Engineer: The target is a head-tail joining protein from an unclassified Sphingobium, possibly just one domain of it. The site spans a helical stretch near the N-terminus and the neighbouring strands and loops, and the binder is a nanobody.

Target sequence: MRPDEEAALADIRAAFSETVIYTGAGLASKPIPAVRMEDGAPAFQGAGSTLRKITFEIAQADLPSEPRKGDLLVSDGVECKVIDRTRRDDVAAWWLVVQA

Starting nanobody: QVQLQESGGGLVQAGGSLRLSCAASAALSDLEFIGWYRQAPGKERAAAAAALGDGMTLAADSVKGRFTISRDNAKNTVYLQMNSLKPEDTAVYYCAALLDLLSGEFYWGQGTQVTVSS

This is the structural model for those sequences.
Amino acid sequence: MRPDEEAALADIRAAFSETVIYTGAGLASKPIPAVRMEDGAPAFQGAGSTLRKITFEIAQADLPSEPRKGDLLVSDGVECKVIDRTRRDDVAAWWLVVQA
Amino acid sequence: QVQLQESGGGLVQAGGSLRLSCAASAALSDLEFIGWYRQAPGKERAAAAAALGDGMTLAADSVKGRFTISRDNAKNTVYLQMNSLKPEDTAVYYCAALLDLLSGEFYWGQGTQVTVSS
């Protein structure tokens, strides 16, 4: 990855990052930076509890090994479970879909 | 090279709403990132909300649930719908875009003033 690409990625991550507490991928309840992303339309909420799906971007450098389904992520005090993962080598990150 | 033009700022009372527009000189589908930053008096510029090229959206914690970003690809325009405005939202709002990661350059608009009175 070229230095100017690294700088642009760092600027975006710094601008939108939050601290999450991650368990999995070699971490035990460790605070790491993550970027919360949502789809363009909110998930339906109604009787019967359709939960909103949220995606977190986590830099590959912040995870000692690959994340897996079932890993835990706490954001704003809400414990979420990783239900899907996508490797994004173009931005040196993992995109993790979570469910509360 | 991408030019960005913001509009829609103004004076509004607390609890009110405003919609900001950012017209881009390039197709929105060509942008990796386009979004809104804001700078309050005496503060550093901070992110508010953004859209990625694949349609995913980002929001800072301070505006989550109150600000919504949307796109009109036919007009090469992104919108920031700002609801439940607070005096703390008073700032100059800047549109910013990243064409692609290879360039590494952000393009910035001139800014539009939003003032929220008590």
């Amino acid at each position: 990855m070229r230095p100017d690409e690294e700088a642009a990625l760092a600027d975006i991550r710094a601008a939108f990052s939050e601290t999450v507490i991650y368990t999995g991928a070699g971490l035990a309840s460790k605070p790491i930076p993550a970027v919360r992303m949502e789809d363009g339309a909110p998930a339906f909420q109604g009787a019967g509890s359709t939960l909103r799906k949220i995606t977190f971007e986590i830099a590959q450098a912040d995870l000692p090994s690959e994340p897996r389904k079932g890993d835990l992520l706490v954001s704003d005090g809400v414990e979420c479970k990783v239900i899907d993962r996508t490797r994004r080598d173009d931005v040196a990150a993992w995109w993790l879909v979570v469910q509360a | 090279q991408v030019q960005l033009q913001e509009s829609g700022g103004g004076l509004v009372q607390a609890g009110g709403s405003l919609r900001l527009s950012c017209a881009a000189s390039a197709a929105l589908s060509d942008l990796e990132f386009i979004g809104w930053y804001r700078q309050a008096p005496g503060k550093e510029r901070a992110a508010a909300a953004a859209a990625l090229g694949d349609g995913m959206t980002l929001a800072a914690d301070s505006v989550k649930g109150r600000f919504t970003i949307s796109r009109d690809n036919a007009k090469n325009t992104v919108y920031l719908q700002m609801n439940s405005l607070k005096p703390e939202d008073t700032a100059v709002y800047y549109c910013a875009a990243l064409l692609d990661l290879l360039s590494g350059e952000f393009y910035w608009g001139q800014g539009t003033q939003v003032t929220v009175s008590s």

How do they meet?

Analyst: All structures here, and all judgements that binding rises, falls or holds, are computed rather than measured. Numbering runs sequentially along each chain, without an antibody scheme. The binder's Phe33, Ala47, Ala50 and Leu58 surround target Phe16. In CDR2, Thr57 forms a backbone hydrogen bond with target Glu38, while CDR3 lies against the target's helix at Glu5, Ala8 and Leu9. Each mutant is built on, and compared with, the best design so far, the incumbent.

Engineer: Take Gly55Gln/Met56Arg in CDR2. Gly55 grazes target Glu38, Asp39 and Gly40, and Met56 rests against Met37 and Glu38. What happens to binding?

Analyst: It is predicted to weaken, and no reliable pose emerges. Glutamine may crowd the target's loop, or arginine may sit poorly against target Met37.

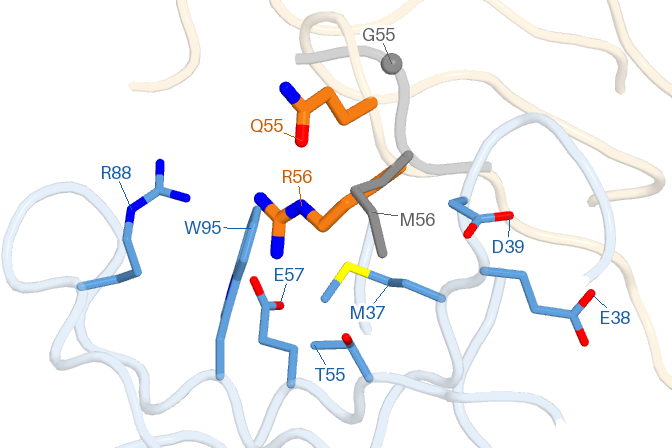
Gly55Gln/Met56Arg overlaid on the earlier pose near target Met37, Glu38 and Asp39, with old side chains gray, new ones orange and target residues blue. Only one of the repeated predictions is pictured each time, with dashes for its possible hydrogen bonds; only those that persist from model to model count as bonds in the text.

Engineer: Would Glu32Asp/Ala50Val/Leu98Arg disrupt binding? Glu32 in CDR1 has no steady partner, Ala50 in CDR2 meets target Phe16, and Leu98 in CDR3 brushes target Ala8 and Ile12.

Analyst: Yes, modelled binding suffers, and the mutant cannot be placed with confidence. Valine might leave too little room for target Phe16, though the other substitutions could equally be responsible.

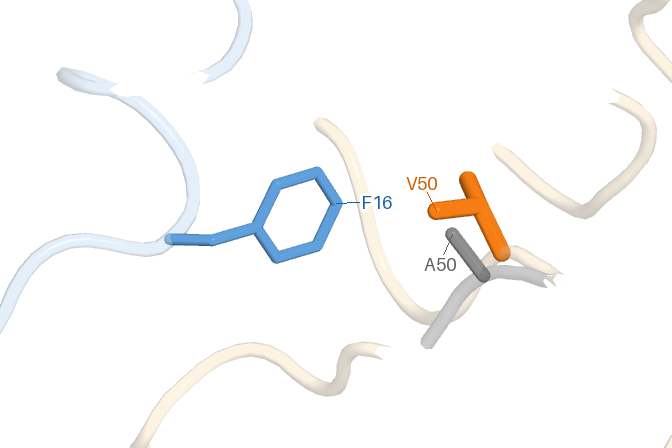
Ala50Val beside target Phe16.

Engineer: Does Met56Asn/Gly104Arg leave binding intact? Met56 lies on target Met37 and Glu38, while Gly104 in CDR3 only just reaches target Ala8.

Analyst: Yes, and predicted binding improves greatly, making this the incumbent. Asn56 keeps target Met37, and Arg104 settles against Ala8. The pose shifts: binder Leu52 and Leu58 reach target Arg13, binder Ala47 leaves Ala15, and binder Lys64 trades its salt bridge with Asp76 for contact with Glu18. Binder Asp61 also moves away from the like-charged Asp76. Fuller coverage of the acidic helix may help, but neither substitution can be credited alone.

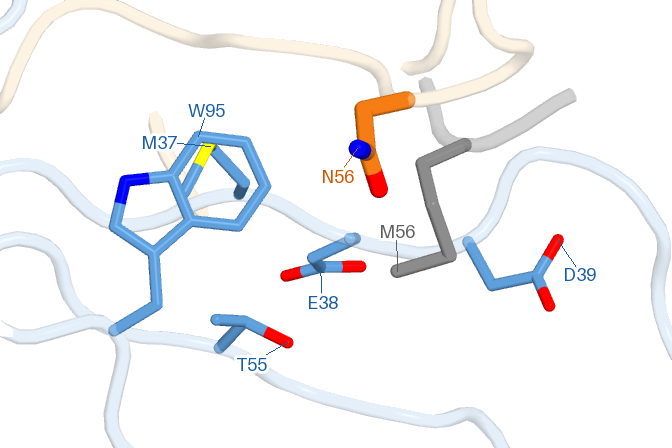
Met56Asn near target Met37, Glu38 and Trp95.

Engineer: Is Gly55His/Leu101Trp/Arg104Phe likely to hurt the interaction? Gly55 now shares a backbone hydrogen bond with target Gly40. In CDR3, Leu101 touches target Met1, Glu5 and Leu9, and Arg104 touches Ala8.

Analyst: Yes, the predicted loss is large, with no dependable pose. These bulky rings may not fit where the binder runs close to the target's helix and loop.

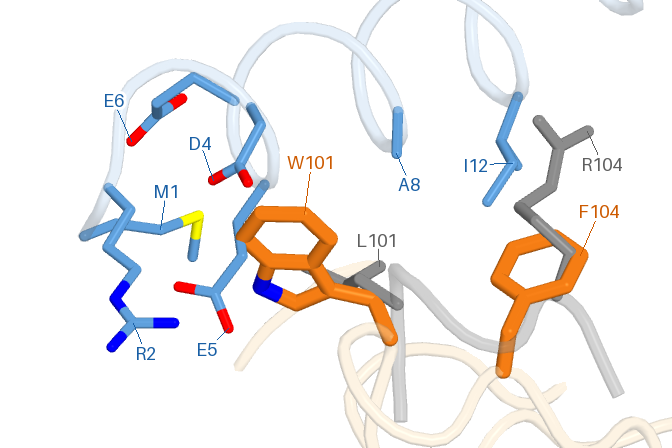
Leu101Trp/Arg104Phe overlaid on the earlier pose near target Met1, Glu5, Ala8 and Ile12.

Engineer: Leu58Arg/Leu98Ser changes Leu58, which sits among target Arg13, Phe16 and Met37, and Leu98, which skims Ile12. The effect on binding?

Analyst: It is severely impaired in the prediction, and the placement becomes uncertain. Arginine would bring a charge into a largely hydrophobic patch beside target Arg13, a plausible cost, although Ser98 may contribute.

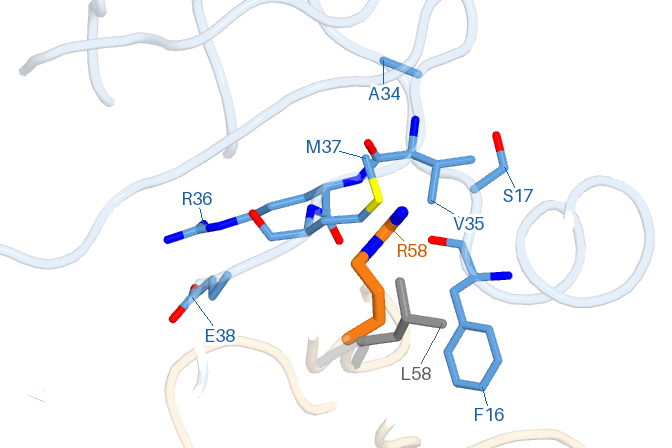
Leu58Arg overlaid on the earlier pose near target Phe16, Val35 and Met37.

Engineer: Would Leu52Gly/Ala59Ser in CDR2 disrupt binding? Leu52 leans on target Arg13, and Ala59 lightly touches Phe16.

Analyst: Yes, computed binding falls sharply, leaving no convincing pose. Glycine removes a packing side chain and may loosen the loop, but its effect cannot be separated from the serine's.

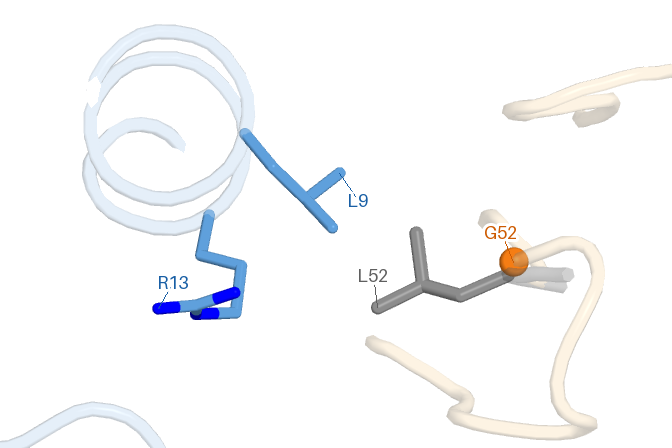
Leu52Gly overlaid on the earlier pose near target Leu9 and Arg13.

Engineer: Does Gly55Leu/Leu101Val/Leu102Tyr leave binding intact? Gly55 bonds to the backbone of target Gly40, Leu101 meets Met1, Glu5 and Leu9, and Leu102 lies against Asp4 and Glu5.

Analyst: No, binding is expected to be much weaker, and the complex is poorly defined. Leucine could distort a backbone shape that glycine allows, or the CDR3 substitutions could spoil the fit along the helix.

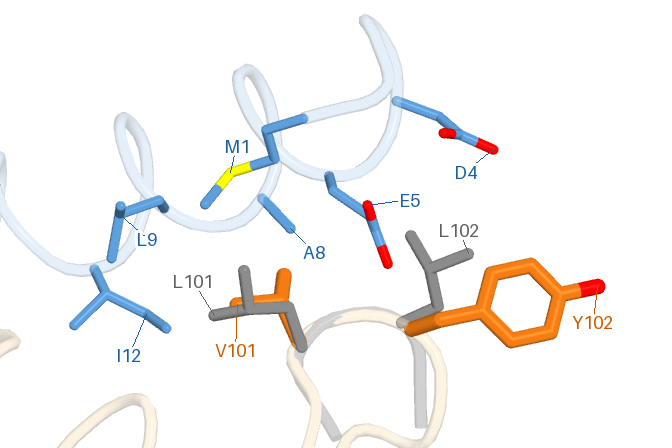
Leu101Val/Leu102Tyr overlaid on the earlier pose near target Asp4, Glu5 and Leu9.

Engineer: Is Ala50Ile/Gly55Asn likely to hurt? It replaces the alanine against target Phe16 and the glycine bonded to target Gly40.

Analyst: Yes, badly, according to the prediction, which offers no trustworthy pose. Both positions may need to stay small, although neither is changed in isolation.

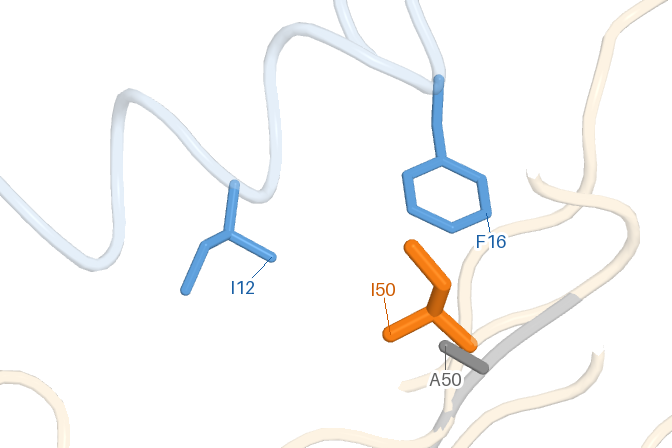
Ala50Ile overlaid on the earlier pose near target Ile12 and Phe16.

Engineer: Now Leu58Met alone, where the leucine contacts target Arg13, Phe16 and Met37. What does it do to binding?

Analyst: Predicted binding drops steeply. Met58 retains target Arg13 and Phe16 but loses Met37. A flexible, unbranched chain may fit less snugly in this design, but the contacts hardly explain so large an effect.

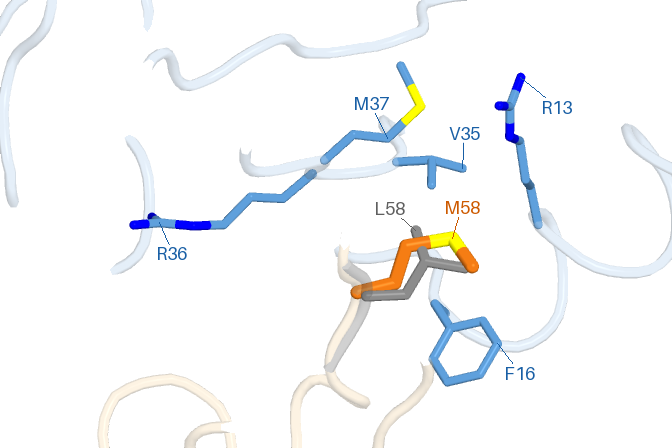
Leu58Met among target Arg13, Phe16, Val35 and Met37.

Engineer: Would Leu102Arg disrupt binding? This CDR3 leucine rests against target Asp4 and Glu5.

Analyst: No, it enhances modelled binding and joins the incumbent. Arg102 forms salt bridges with target Asp4 and Glu5, while also touching the like-charged Arg2. Elsewhere, binder Phe106 gains target Ile12, binder Lys64 leaves Glu18, and binder Asp61 approaches Asp76 again. A positive side chain probably suits this acidic end of the helix enough to outweigh the nearby repulsion.

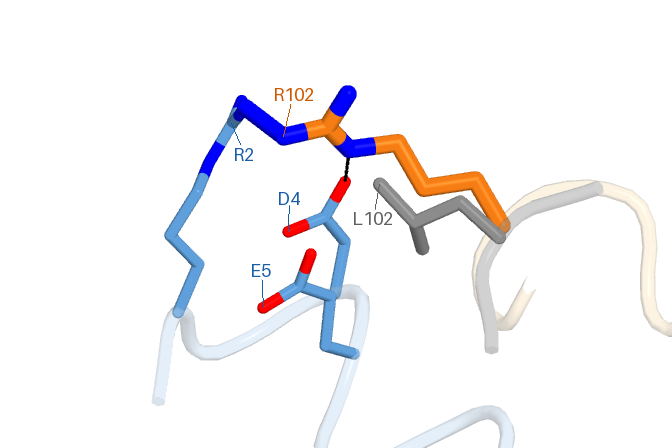
Leu102Arg beside target Arg2, Asp4 and Glu5.

Engineer: Does Asp54Thr/Leu58Met/Leu101Ile leave binding intact? Asp54 in CDR2 grazes target Trp95. Leu58 still meets target Arg13, Phe16 and Met37, and Leu101 meets Met1, Glu5 and Leu9.

Analyst: No, it is predicted to impair binding heavily. Thr54 still only grazes target Trp95, Met58 contacts Phe16, Val35 and Met37, and Ile101 contacts Ala8 and Leu9. The pose shifts, breaking the bond from binder Gly55 to target Gly40 and parting binder Leu52 from Arg13 and binder Asp61 from Glu18. That displacement may account for the loss.

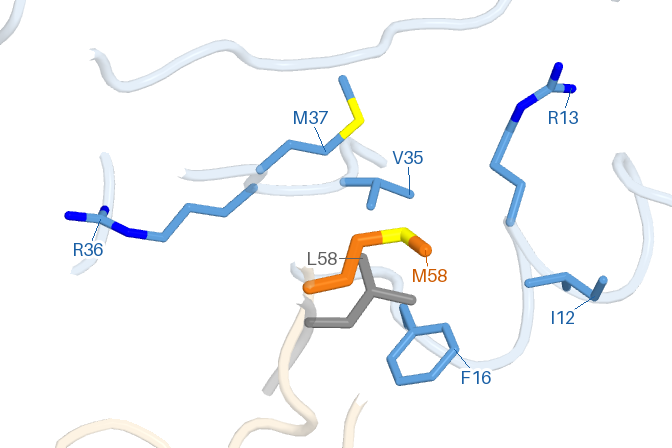
Leu58Met near target Arg13, Phe16, Val35 and Met37.

Engineer: Is Leu58Met/Leu98Lys/Leu101Ile likely to hurt the interaction? Leu58 and Leu101 start from those same contacts, and Leu98 now presses on target Ile12.

Analyst: No, it is expected to help, and all three substitutions enter the incumbent. Met58 lies on target Phe16 and Val35, Ile101 lies on Leu9, and Lys98 scarcely reaches Ile12. Binder Leu52 moves from target Arg13 to Trp95, where binder Asp54 joins it, and binder Arg102 gains Leu9. Binder Asp61 stops packing against target Glu18 and draws away from Asp76.

The previous mutant shares Leu58Met/Leu101Ile, so the difference lies in gaining Lys98, keeping Asp54, or both. Lysine may suit this acidic target, but its direct contacts explain little. The cost of Met58 appears to depend on the surrounding sequence.

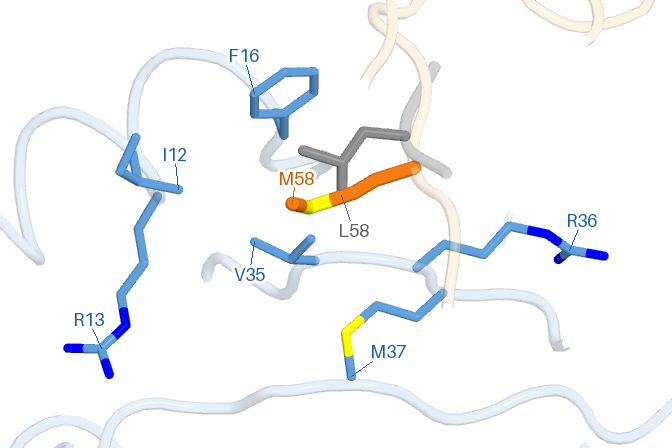
Leu58Met near target Ile12, Phe16, Val35 and Met37.

Engineer: Ser103Asn replaces a CDR3 serine that just brushes target Ala8. Any effect on binding?

Analyst: Essentially none is predicted, so the incumbent stays. Asn103 touches target Ala8 just as lightly, and binder Phe106 picks up Ile12. The position probably lies too near the rim to matter much.

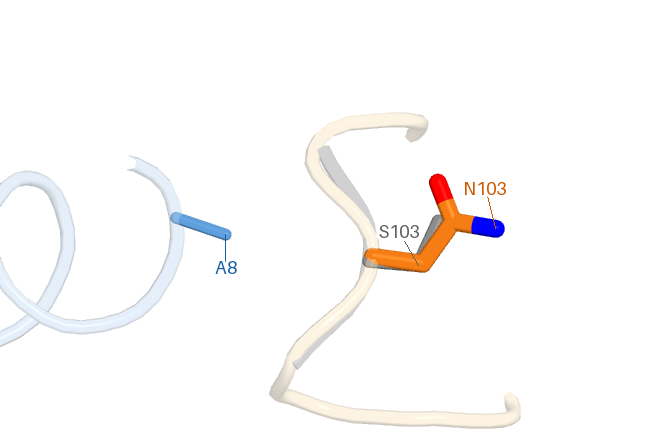
Ser103Asn beside target Ala8.

Engineer: Would Glu32Gly/Arg102Leu/Ser103Tyr disrupt binding? Glu32 has no stable contact, Arg102 now lies along target Glu5 and Leu9, and Ser103 skims Ala8.

Analyst: Yes, computed binding weakens. Each new residue keeps its predecessor's pattern, and binder Met58 even gains target Met37, so the contacts do not explain it. Losing the positive charge at 102 is a reasonable suspect, given the earlier single substitution, though Gly32 might also loosen CDR1.

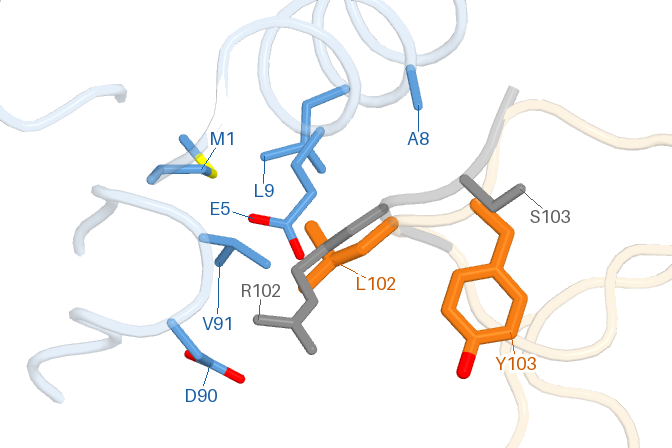
Arg102Leu/Ser103Tyr near target Glu5, Ala8 and Leu9.

Engineer: Does Arg102Lys leave binding intact, with that arginine lying against target Glu5 and Leu9?

Analyst: Yes, predicted binding is essentially untouched, and the incumbent keeps arginine. Lys102 holds both contacts and adds a hydrogen bond to the backbone of target Asp90, while binder Met58 reaches Met37. Either long, positive side chain seems to serve.

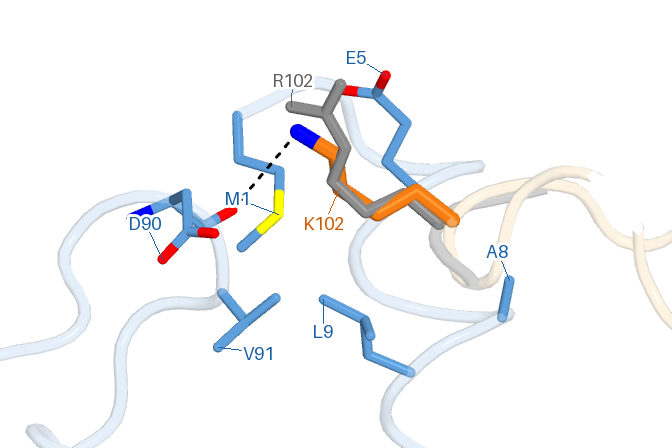
Arg102Lys near target Glu5, Leu9 and Asp90.

Engineer: Is Ile101Trp likely to hurt? The isoleucine sits against target Leu9.

Analyst: Yes, the modelled loss is large. Trp101 contacts target Val91 in place of Leu9, and binder Met58 gains Met37. The ring is probably too big for the space beside the helix, and its new contact appears to be a poor replacement.

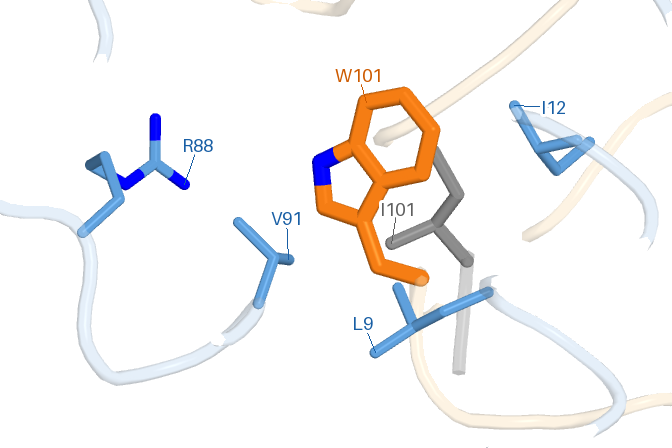
Ile101Trp among target Leu9, Ile12, Arg88 and Val91.

Engineer: In Ile101Lys/Arg102Pro, both old residues touch target Leu9, and the arginine also touches Glu5. How does binding fare?

Analyst: Far worse in the prediction, with no credible pose. Lysine would put a charge against target Leu9, while proline removes the charge at 102 and constrains the backbone. Either could be responsible.

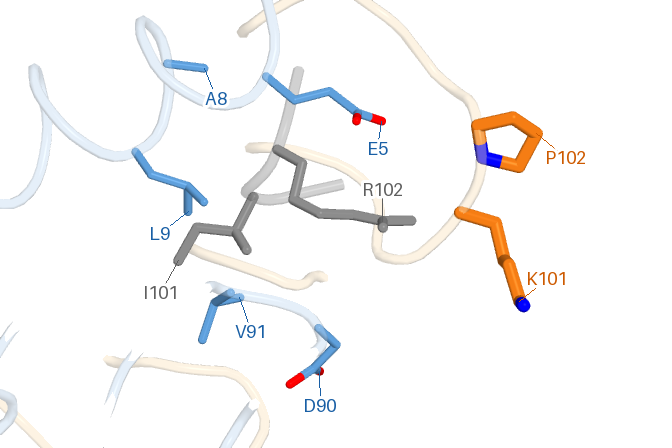
Ile101Lys/Arg102Pro overlaid on the earlier pose near target Glu5, Ala8 and Leu9.

Engineer: Would Ser103Val disrupt binding? The serine makes only glancing contact with target Ala8.

Analyst: No, modelled binding looks undisturbed, and the incumbent keeps serine. Val103 barely reaches target Ala8, and binder Phe106 again gains Ile12. Tolerance of both asparagine and valine suggests that little is asked of this side chain.

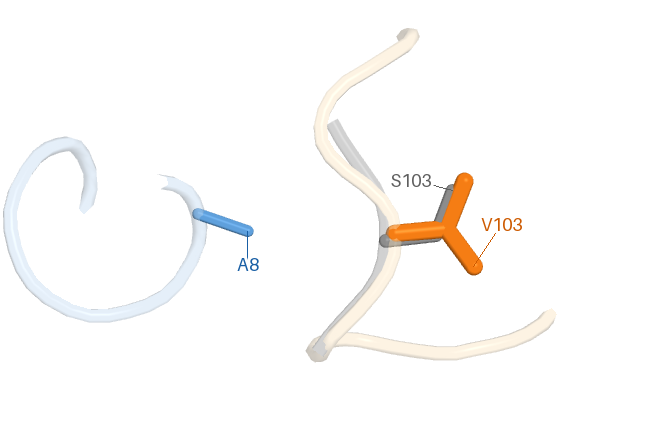
Ser103Val beside target Ala8.

Engineer: Which design comes out best overall?

Analyst: The one carrying Met56Asn/Leu58Met/Leu98Lys/Leu101Ile/Leu102Arg/Gly104Arg. It is predicted to bind far better than the starting nanobody, and its interface is modelled with confidence.

Final sequence: QVQLQESGGGLVQAGGSLRLSCAASAALSDLEFIGWYRQAPGKERAAAAAALGDGNTMAADSVKGRFTISRDNAKNTVYLQMNSLKPEDTAVYYCAAKLDIRSREFYWGQGTQVTVSS

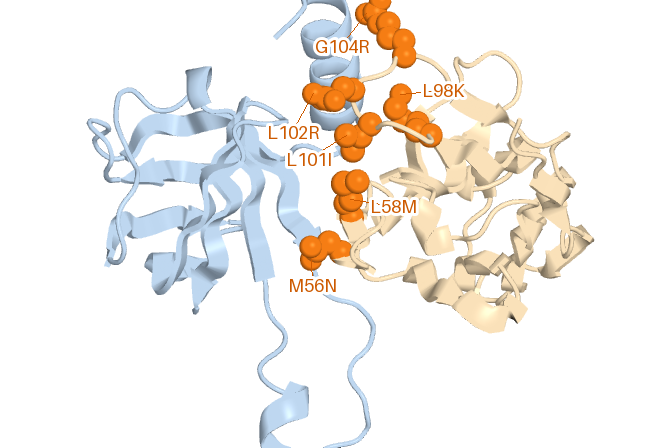
The whole final complex, with the target pale blue, the binder pale orange and side chains that differ from the start as orange spheres.

Engineer: So what does this target want from a binder?

Analyst: The predictions favor a hydrophobic cradle around target Phe16, made by binder Phe33, Ala47, Ala50 and Met58, with Phe33 also covering Ile12. Beside it, binder Thr57 pairs with the backbone of target Glu38, binder Asn56 meets Met37, and binder Leu52 and Asp54 cover Trp95. Position 58 seems to need a hydrophobic residue, with methionine favored only in the company of Asp54, Lys98 and Ile101.

Along the helix, they favor a medium-sized aliphatic residue at binder 101 against target Leu9, and arginine or lysine at 102 near target Glu5. Positive charge also suits the edges of the final model, where binder Arg104 forms a salt bridge with target Asp11 and binder Lys64 with target Glu18. Binder position 103 accepts serine, asparagine or valine.

The clearest things to avoid are tryptophan at 101 and Leu58Met on its own. The predictions also lean against enlarging binder Ala50 or Gly55, stripping the side chain from Leu52, placing a charge at 58 or 101, and putting proline at 102, although those warnings rest on combined substitutions.